# Designing a minibinder for a HIT family protein from the TACK group

Target sequence: MICPFCKQDFSRELIHEGDYWRVTLHENQYYLGRCMIILKRHLEDPIQLSRVEVEELINLTIKYVKVLREMFNPNLFNYAMLGNIVRHVHLHIIPRYSSERTYNGLKFIDENWGKHYYPYPEFKIPEESFRKLRDEIKIYWNRVE

Starting minibinder: NYDGYPYLYIDRVGEKGSEVYLYYDPDTNTVDYEVDSDDPEVKEFVKLMAEFFLEVVEAELEQ

This is the structural model for those sequences.
């Protein structure tokens, strides 16, 4: 089977390309700002992550959290490494919101607030809004240090 | 279960596909975890992920 993450052109979603990971904006924006940090090499089991890969993941995650706090001030974050569907190591960063956010004329409501993030509905925003969100996150990314 | 505190969930690790749940304890400023494996390699991985998660949570709560 061909790994979808190994074949994917991430140029549409890409926020940052690190040494070992890519920070990518998630297609489903039910949780405003949700991203995936995807390992560049094909690895199915996170047990085989190297120390330098984990160290970079820490730094990228901390930076992304700071970016989202400046942009949207989420109340907290959930984190998940999910490998049952796509067998390629990646981390989800899932911001959570106790009240509504508005971005680019769209409303974002975390109706699961107070509960586990899953299940969640399909929530794809218009492509123009997706590109604007990605580009604005990149701007904040380049200023946070 | 998840109200008001961050967590890290890992749905599959090791040959047996173990689940791992890591939770932040605000009373002690530590990460506790639940893992359904006695495999030493999985336990070492969980320790590494606990270090990762604690650093991230400390940055998350810095406001």
């Amino acid at each position: 089977m061909i790994c979808p993450f190994c074949k994917q052109d991430f140029s549409r979603e890409l926020i940052h390309e690190g040494d070992y990971w890519r920070v990518t904006l998630h297609e489903n924006q039910y949780y405003l700002g949700r991203c995936m940090i995807i390992l560049k090499r094909h690895l199915e089991d996170p047990i085989q992550l190297s120390r330098v890969e984990v160290e970079e993941l820490i730094n990228l995650t901390i930076k992304y959290v700071k970016v989202l706090r400046e942009m949207f001030n989420p109340n907290l974050f959930n984190y998940a490494m999910l490998g049952n569907i796509v067998r390629h190591v990646h981390l989800h960063i899932i911001p959570r919101y106790s009240s509504e956010r508005t971005y680019n004329g769209l409303k974002f409501i975390d109706e699961n607030w107070g509960k586990h993030y899953y299940p969640y509905p399909e929530f794809k925003i218009p492509e123009e809004s997706f590109r604007k969100l990605r580009d604005e996150i990149k701007i904040y990314w380049n200023r946070v240090e | 279960n998840y109200d008001g505190y961050p967590y890290l969930y890992i749905d599959r690790v090791g040959e047996k596909g173990s689940e791992v749940y890591l939770y932040y304890d605000p009373d002690t400023n530590t990460v506790d975890y639940e893992v359904d494996s006695d495999d030493p390699e999985v336990k070492e991985f969980v320790k590494l992920m606990a270090e990762f998660f604690l650093e991230v949570v400390e940055a998350e709560l810095e406001q």

All structures here are computed, and each outcome is a model's judgment of the interface rather than a measurement.

## The first strand and its flanking loops

What does Tyr9→Trp + Ile10→Leu + Val56→Gln do to the starting design, our baseline?

Prediction: The modelled interaction gets weaker, so the baseline stays. Trp9 keeps the backbone pairing with target Tyr79 and Met81 and adds contacts with Ala80 and Tyr117, while Leu10 still meets Met81. On the binder's helix, Gln56 gains a hydrogen bond, but Met49 and Phe52 lose hydrophobic contacts, which may outweigh the gains.

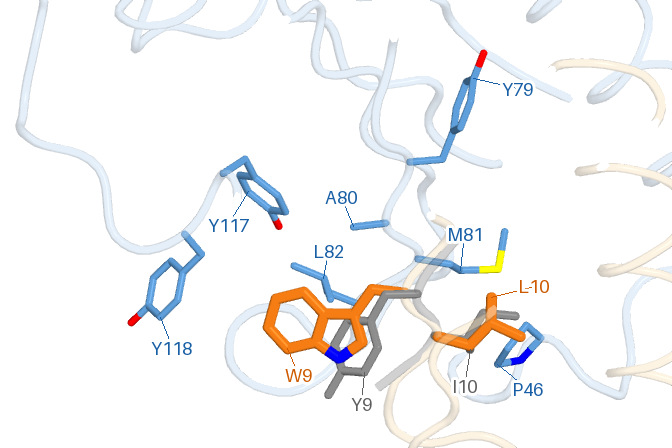
Tyr9→Trp + Ile10→Leu near target Tyr79, Met81 and Tyr117, with old side chains gray, new ones orange and target residues blue. Here and below, any dashes link polar atoms that lie close in one sampled model; the description keeps to bonds found in a majority of the models.

How does Arg12→Glu + Phe53→Trp compare?

Prediction: The modelled interaction is essentially unchanged, and neither change is kept. Glu12 replaces a like-charge encounter with target Arg87 by a salt bridge, and Trp53 reaches target Ile58 as well as Tyr79. However, binder Tyr7 loses its hydrogen bonds to target Tyr79 and His116, possibly cancelling any benefit.

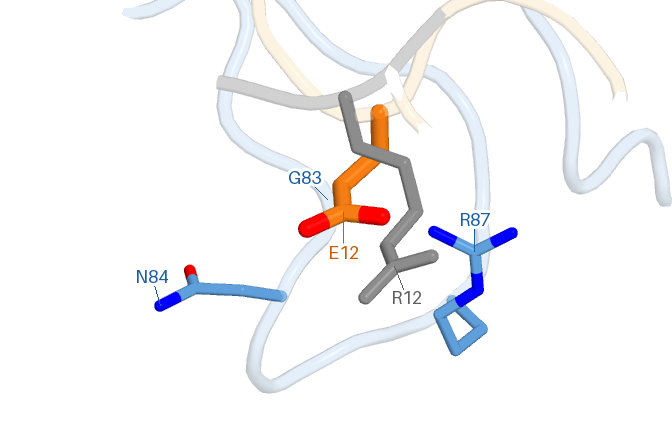
Arg12→Glu beside target Gly83, Asn84 and Arg87.

What happens with Tyr7→His + Gly14→Leu?

Prediction: This mutant is a poorer predicted binder and is dropped. Tyr7 lies against target Asn78, His116 and Tyr117, hydrogen bonding to His116. The smaller histidine keeps the backbone pairing and bonds to Asn78, but reaches neither target ring. That loss plausibly matters more than Leu14's new contact with target Ile47.

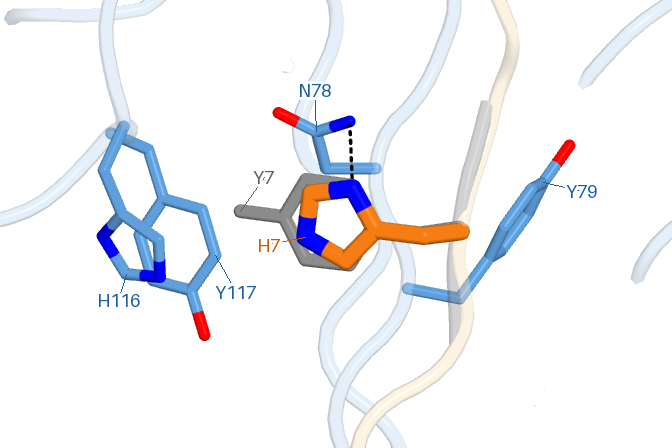
Tyr7→His among target Asn78, His116 and Tyr117.

Does Gly4→Trp + Arg12→Glu make a difference?

Prediction: Modelled binding holds level, and the baseline stands. Gly4 only grazes target Leu76, and Trp4 finds no lasting partner. Glu12 rests against target Gly83 and Asn84, this time without a salt bridge. Removing the apparent repulsion from target Arg87 brings no net gain in either pairing.

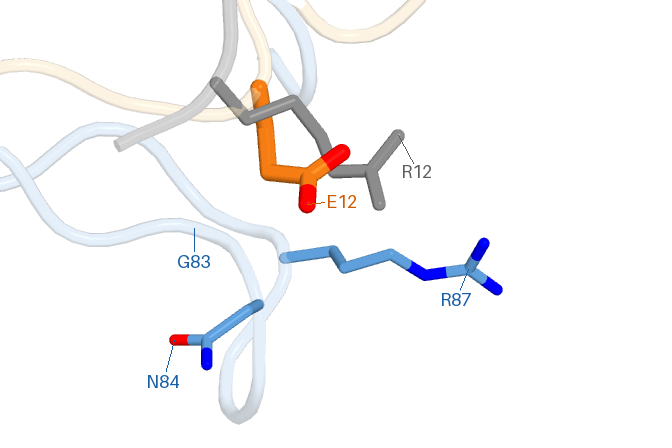
Arg12→Glu with target Gly83, Asn84 and Arg87.

What follows from Leu8→His + Glu15→Lys?

Prediction: The modelled interaction weakens, and the mutant is set aside. Leu8 sits against target Tyr79; His8 also reaches Ala80 and Leu91, placing a polar ring in largely hydrophobic surroundings. Neighbouring binder Tyr7 loses its hold on target Asn78 and His116. Position 15 merely brushes target Asp45 with either charge, making His8 the likelier cause.

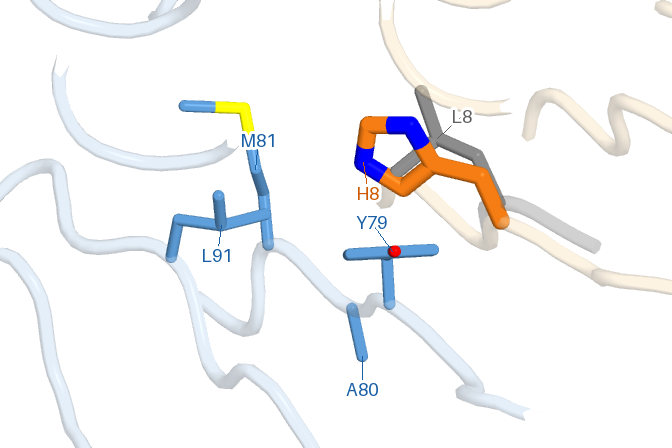
Leu8→His near target Tyr79, Ala80 and Leu91.

## The helix and the edges of the interface

How does Asp3→Leu + Thr30→Gly + Glu60→Asp fare?

Prediction: It is a better predicted binder and becomes the baseline. Leu3 settles against target Gly114, which Asp3 hardly reaches, while position 30 has no stable target contact either way. Near the end of the binder's helix, the shorter Asp60 gives up hydrogen bonds to target Phe77 and Tyr79, stays against Val65 and forms a salt bridge with Arg69. That charge pair could explain the gain, though no change is tested alone.

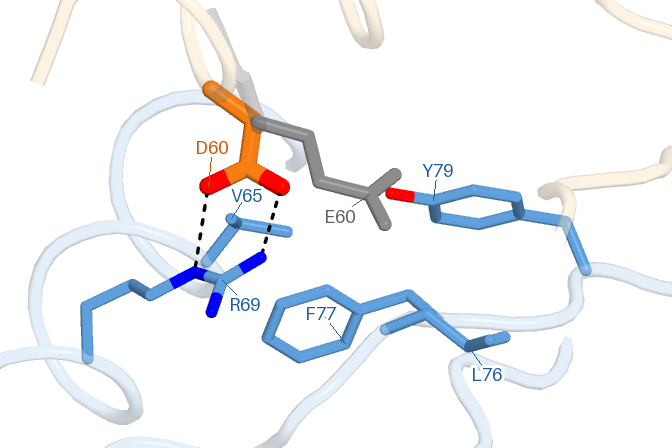
Glu60→Asp near target Val65, Arg69, Phe77 and Tyr79.

What comes of Asp11→Glu + Leu48→Gly + Phe53→Leu?

Prediction: The modelled interaction stays about the same, so nothing is adopted. Glu11 preserves the backbone bond to target Met81 and engages Asn84 more fully. Gly48 forfeits leucine's contact with target Val54, and Leu53 takes over the contact with target Tyr79. Gains and losses may be offsetting each other.

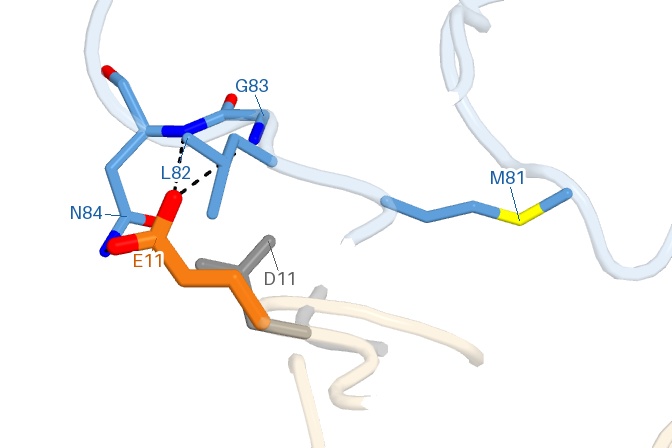
Asp11→Glu beside target Met81, Leu82, Gly83 and Asn84.

And Tyr21→Leu + Phe53→Leu?

Prediction: The modelled interaction gets stronger, making this mutant the new baseline. Position 21, on the binder's second strand, has no consistent target contact before or after, and Leu53 meets target Tyr79 just as phenylalanine does. Elsewhere, binder Pro6 and Val13 pick up target Leu76 and Pro46. The smaller side chains may let the binder seat better, but the direct contacts do not explain the gain.

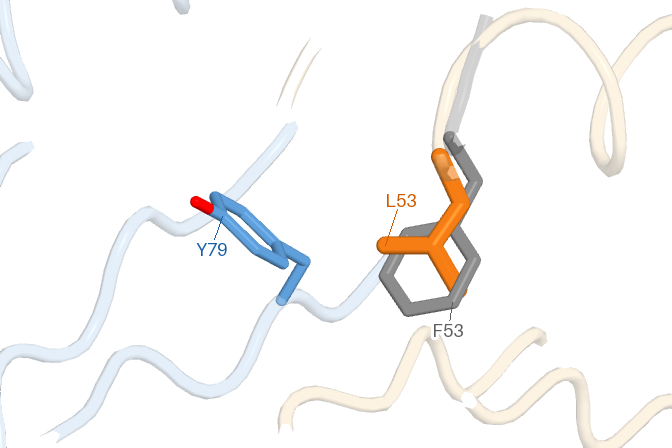
Phe53→Leu beside target Tyr79.

What is the effect of Pro6→Leu + Val13→Ile?

Prediction: Modelled binding is weaker, and the baseline is retained. These loop residues flank the first strand. The binder shifts on the target: Leu6 meets target Tyr79 instead of Leu76, and Ile13 lacks valine's contacts with target Pro46 and Ile47. Binder Tyr5 now pairs with the target's backbone, suggesting that the strand has slipped.

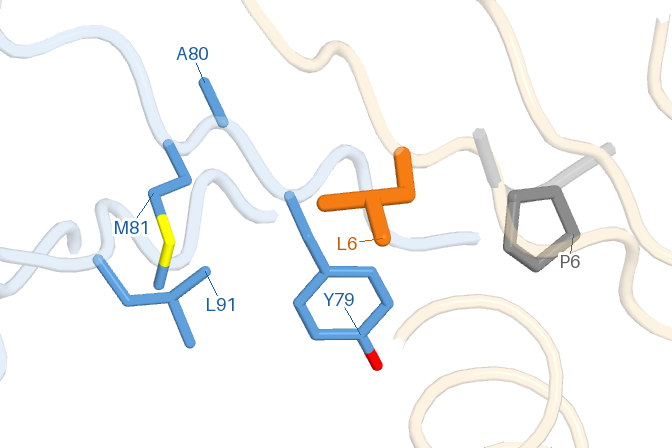
Pro6→Leu near target Tyr79, Ala80 and Met81, with the old binder laid onto the new pose.

Where does Glu41→Lys + Val42→Ile lead?

Prediction: The mutant is an equally good predicted binder and is not taken forward. Both positions lie early in the helix, beside target Ile47. Lys41 touches it less than glutamate does, and position 42 skims it in both forms. This edge seems tolerant even of a reversed charge.

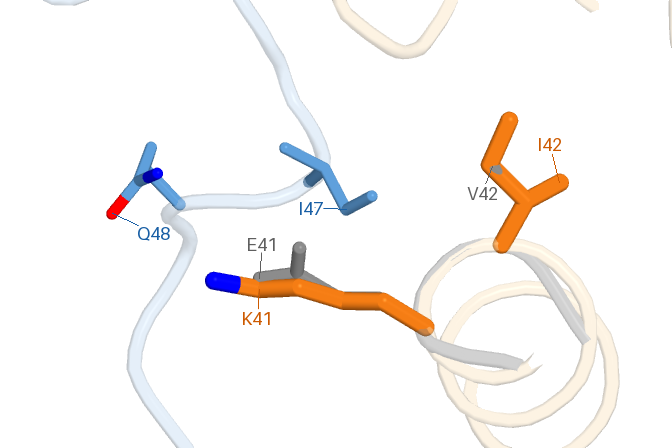
Glu41→Lys + Val42→Ile near target Ile47 and Gln48.

What about Leu48→Met + Met49→Pro + Leu53→Ala?

Prediction: It is a far poorer predicted binder and is discarded. In the baseline, Leu48 and Met49 cover target Val54, and Leu53 meets target Tyr79. The mutant cannot be placed reliably, so its contacts are unknown. Proline tends to break helices and alanine removes hydrophobic bulk; either could undermine this face.

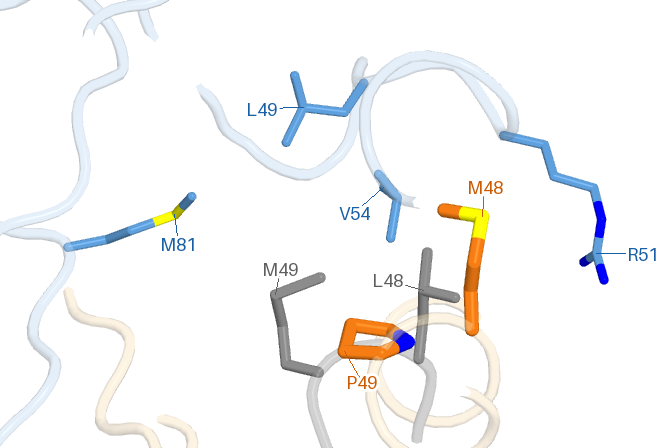
Leu48→Met + Met49→Pro near target Arg51, Val54 and Met81.

## The strand, loops and helix together

How does the binder respond to Pro6→Leu + Arg12→Ser?

Prediction: Its modelled interaction gets weaker, leaving the baseline in place. Ser12 leaves target Arg87 and makes a backbone hydrogen bond to Asp45. Leu6 again trades target Leu76 for Tyr79, and binder Leu3 again loses target His116. The repetition suggests that proline's rigidity positions this loop, although Pro6→Leu is never isolated.

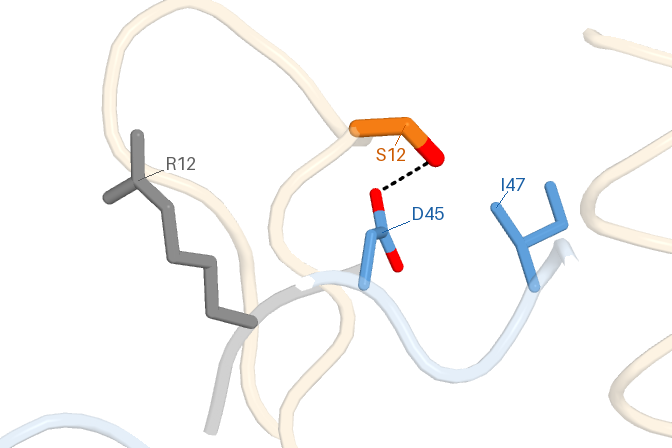
Arg12→Ser near target Asp45 and Ile47, with the old binder laid onto the new pose.

What does Pro6→Ser + Tyr7→Lys + Leu53→Glu bring?

Prediction: Modelled binding weakens sharply, and all three changes are rejected. No trustworthy arrangement of the complex emerges. The mutant gives up the proline against target Leu76 and the aromatic ring against target His116 and Tyr117, and puts a charge where leucine meets target Tyr79. Any of these could be responsible.

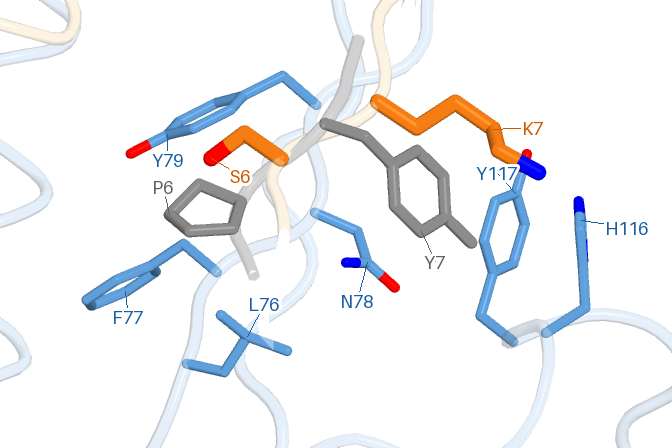
Pro6→Ser + Tyr7→Lys near target Leu76, Asn78, His116 and Tyr117.

How does Gly4→Val + Leu8→Trp turn out?

Prediction: A poorer predicted binder results, so the baseline holds. Val4 remains at the fringe. Trp8 extends leucine's contacts with target Tyr79 and Ala80 to Met81 and Leu91, but binder Phe52 loses Leu91 and Pro6 loses target Leu76. The large ring may crowd the space between the binder's strand and helix.

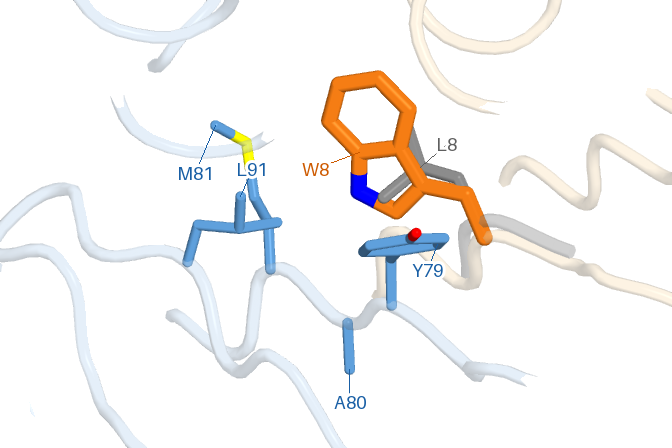
Leu8→Trp among target Tyr79, Ala80, Met81 and Leu91.

Does Leu3→Glu + Glu15→Arg alter the picture?

Prediction: There is no appreciable change in modelled binding, and the baseline continues. Glu3 lies against target Lys115 and His116 just as leucine does, and Arg15 stays at the margin of target Asp45. Neither forms a salt bridge despite the opposite charge nearby. Position 3 apparently need not be hydrophobic.

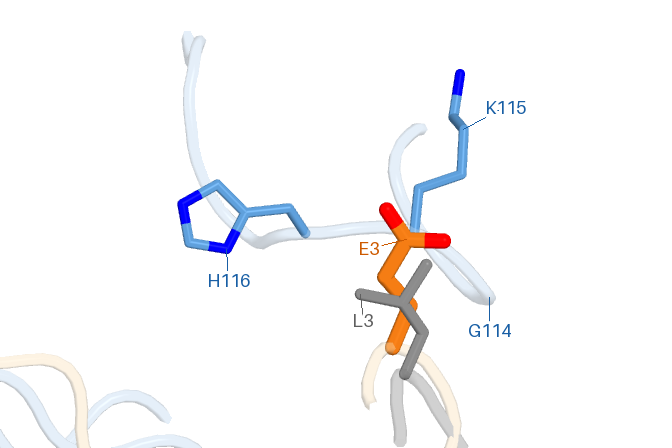
Leu3→Glu beside target Gly114, Lys115 and His116.

What results from Leu8→Met + Leu48→Met + Glu55→Thr?

Prediction: The mutant matches the baseline as a predicted binder and does not replace it. Met8 keeps target Tyr79 but not Ala80, Met48 still covers target Val54, and Thr55 largely withdraws from target Ile58. Flexible, hydrophobic methionine seems an adequate substitute for leucine at both sites.

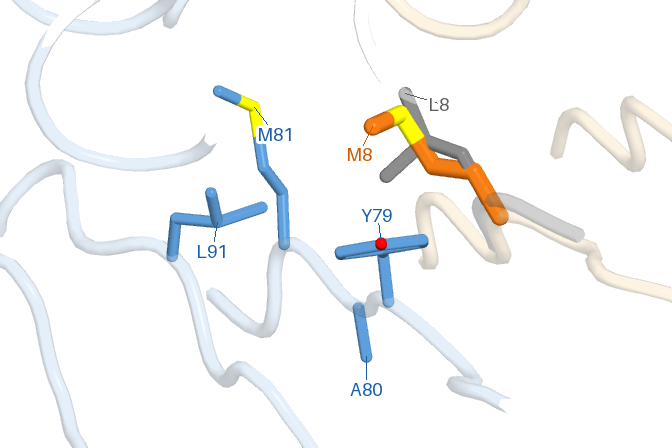
Leu8→Met near target Tyr79, Ala80 and Leu91.

What does Glu15→Leu + Phe52→Pro + Ala59→Thr do?

Prediction: The modelled interaction gets much weaker, and the baseline is kept. The binder moves, with Leu15 now against target Pro46 and Ile47. Phe52 spans target Leu57, Ile58, Thr61 and Leu91, whereas Pro52 retains only Ile58, and Thr59 lacks alanine's contact with target Ile62. Losing a large ring while putting proline mid-helix is the most plausible cause.

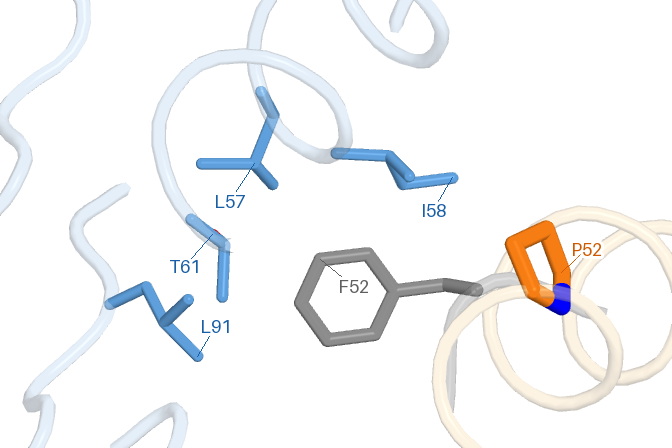
Phe52→Pro near target Leu57, Ile58, Thr61 and Leu91.

## The whole interface

The best design carries Asp3→Leu + Tyr21→Leu + Thr30→Gly + Phe53→Leu + Glu60→Asp. It is a far better predicted binder than the start, and its interface is modelled with confidence.

Final sequence: NYLGYPYLYIDRVGEKGSEVLLYYDPDTNGVDYEVDSDDPEVKEFVKLMAEFLLEVVEADLEQ

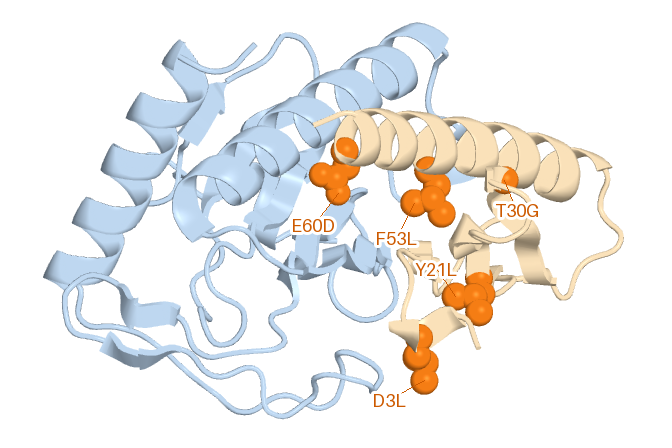
The final complex, with the target pale blue, the binder pale orange and side chains that differ from the start as orange spheres.

The predictions favor a binder whose residues 7 to 11 pair with the target's backbone at Tyr79 and Met81. On the binder, this goes with proline at 6, tyrosine at 7 against target His116 and Tyr117, a medium-sized hydrophobic residue at 8, and valine at 13 against target Pro46 and Ile47.

They also favor an unbroken helix with hydrophobic side chains at 49, 52, 53 and 56, facing target Val54, Leu57, Ile58, Thr61 and Tyr79. The best combination has phenylalanine at 52, leucine at 53 and aspartate at 60, paired with target Arg69. Charge swaps at binder positions 12, 15 and 41 show no net benefit.

Since every mutant combines changes, the warnings are inferences: the predictions disfavor proline within the helix, replacing binder Pro6 or Tyr7, histidine or tryptophan at 8, and a very small or charged residue at 53.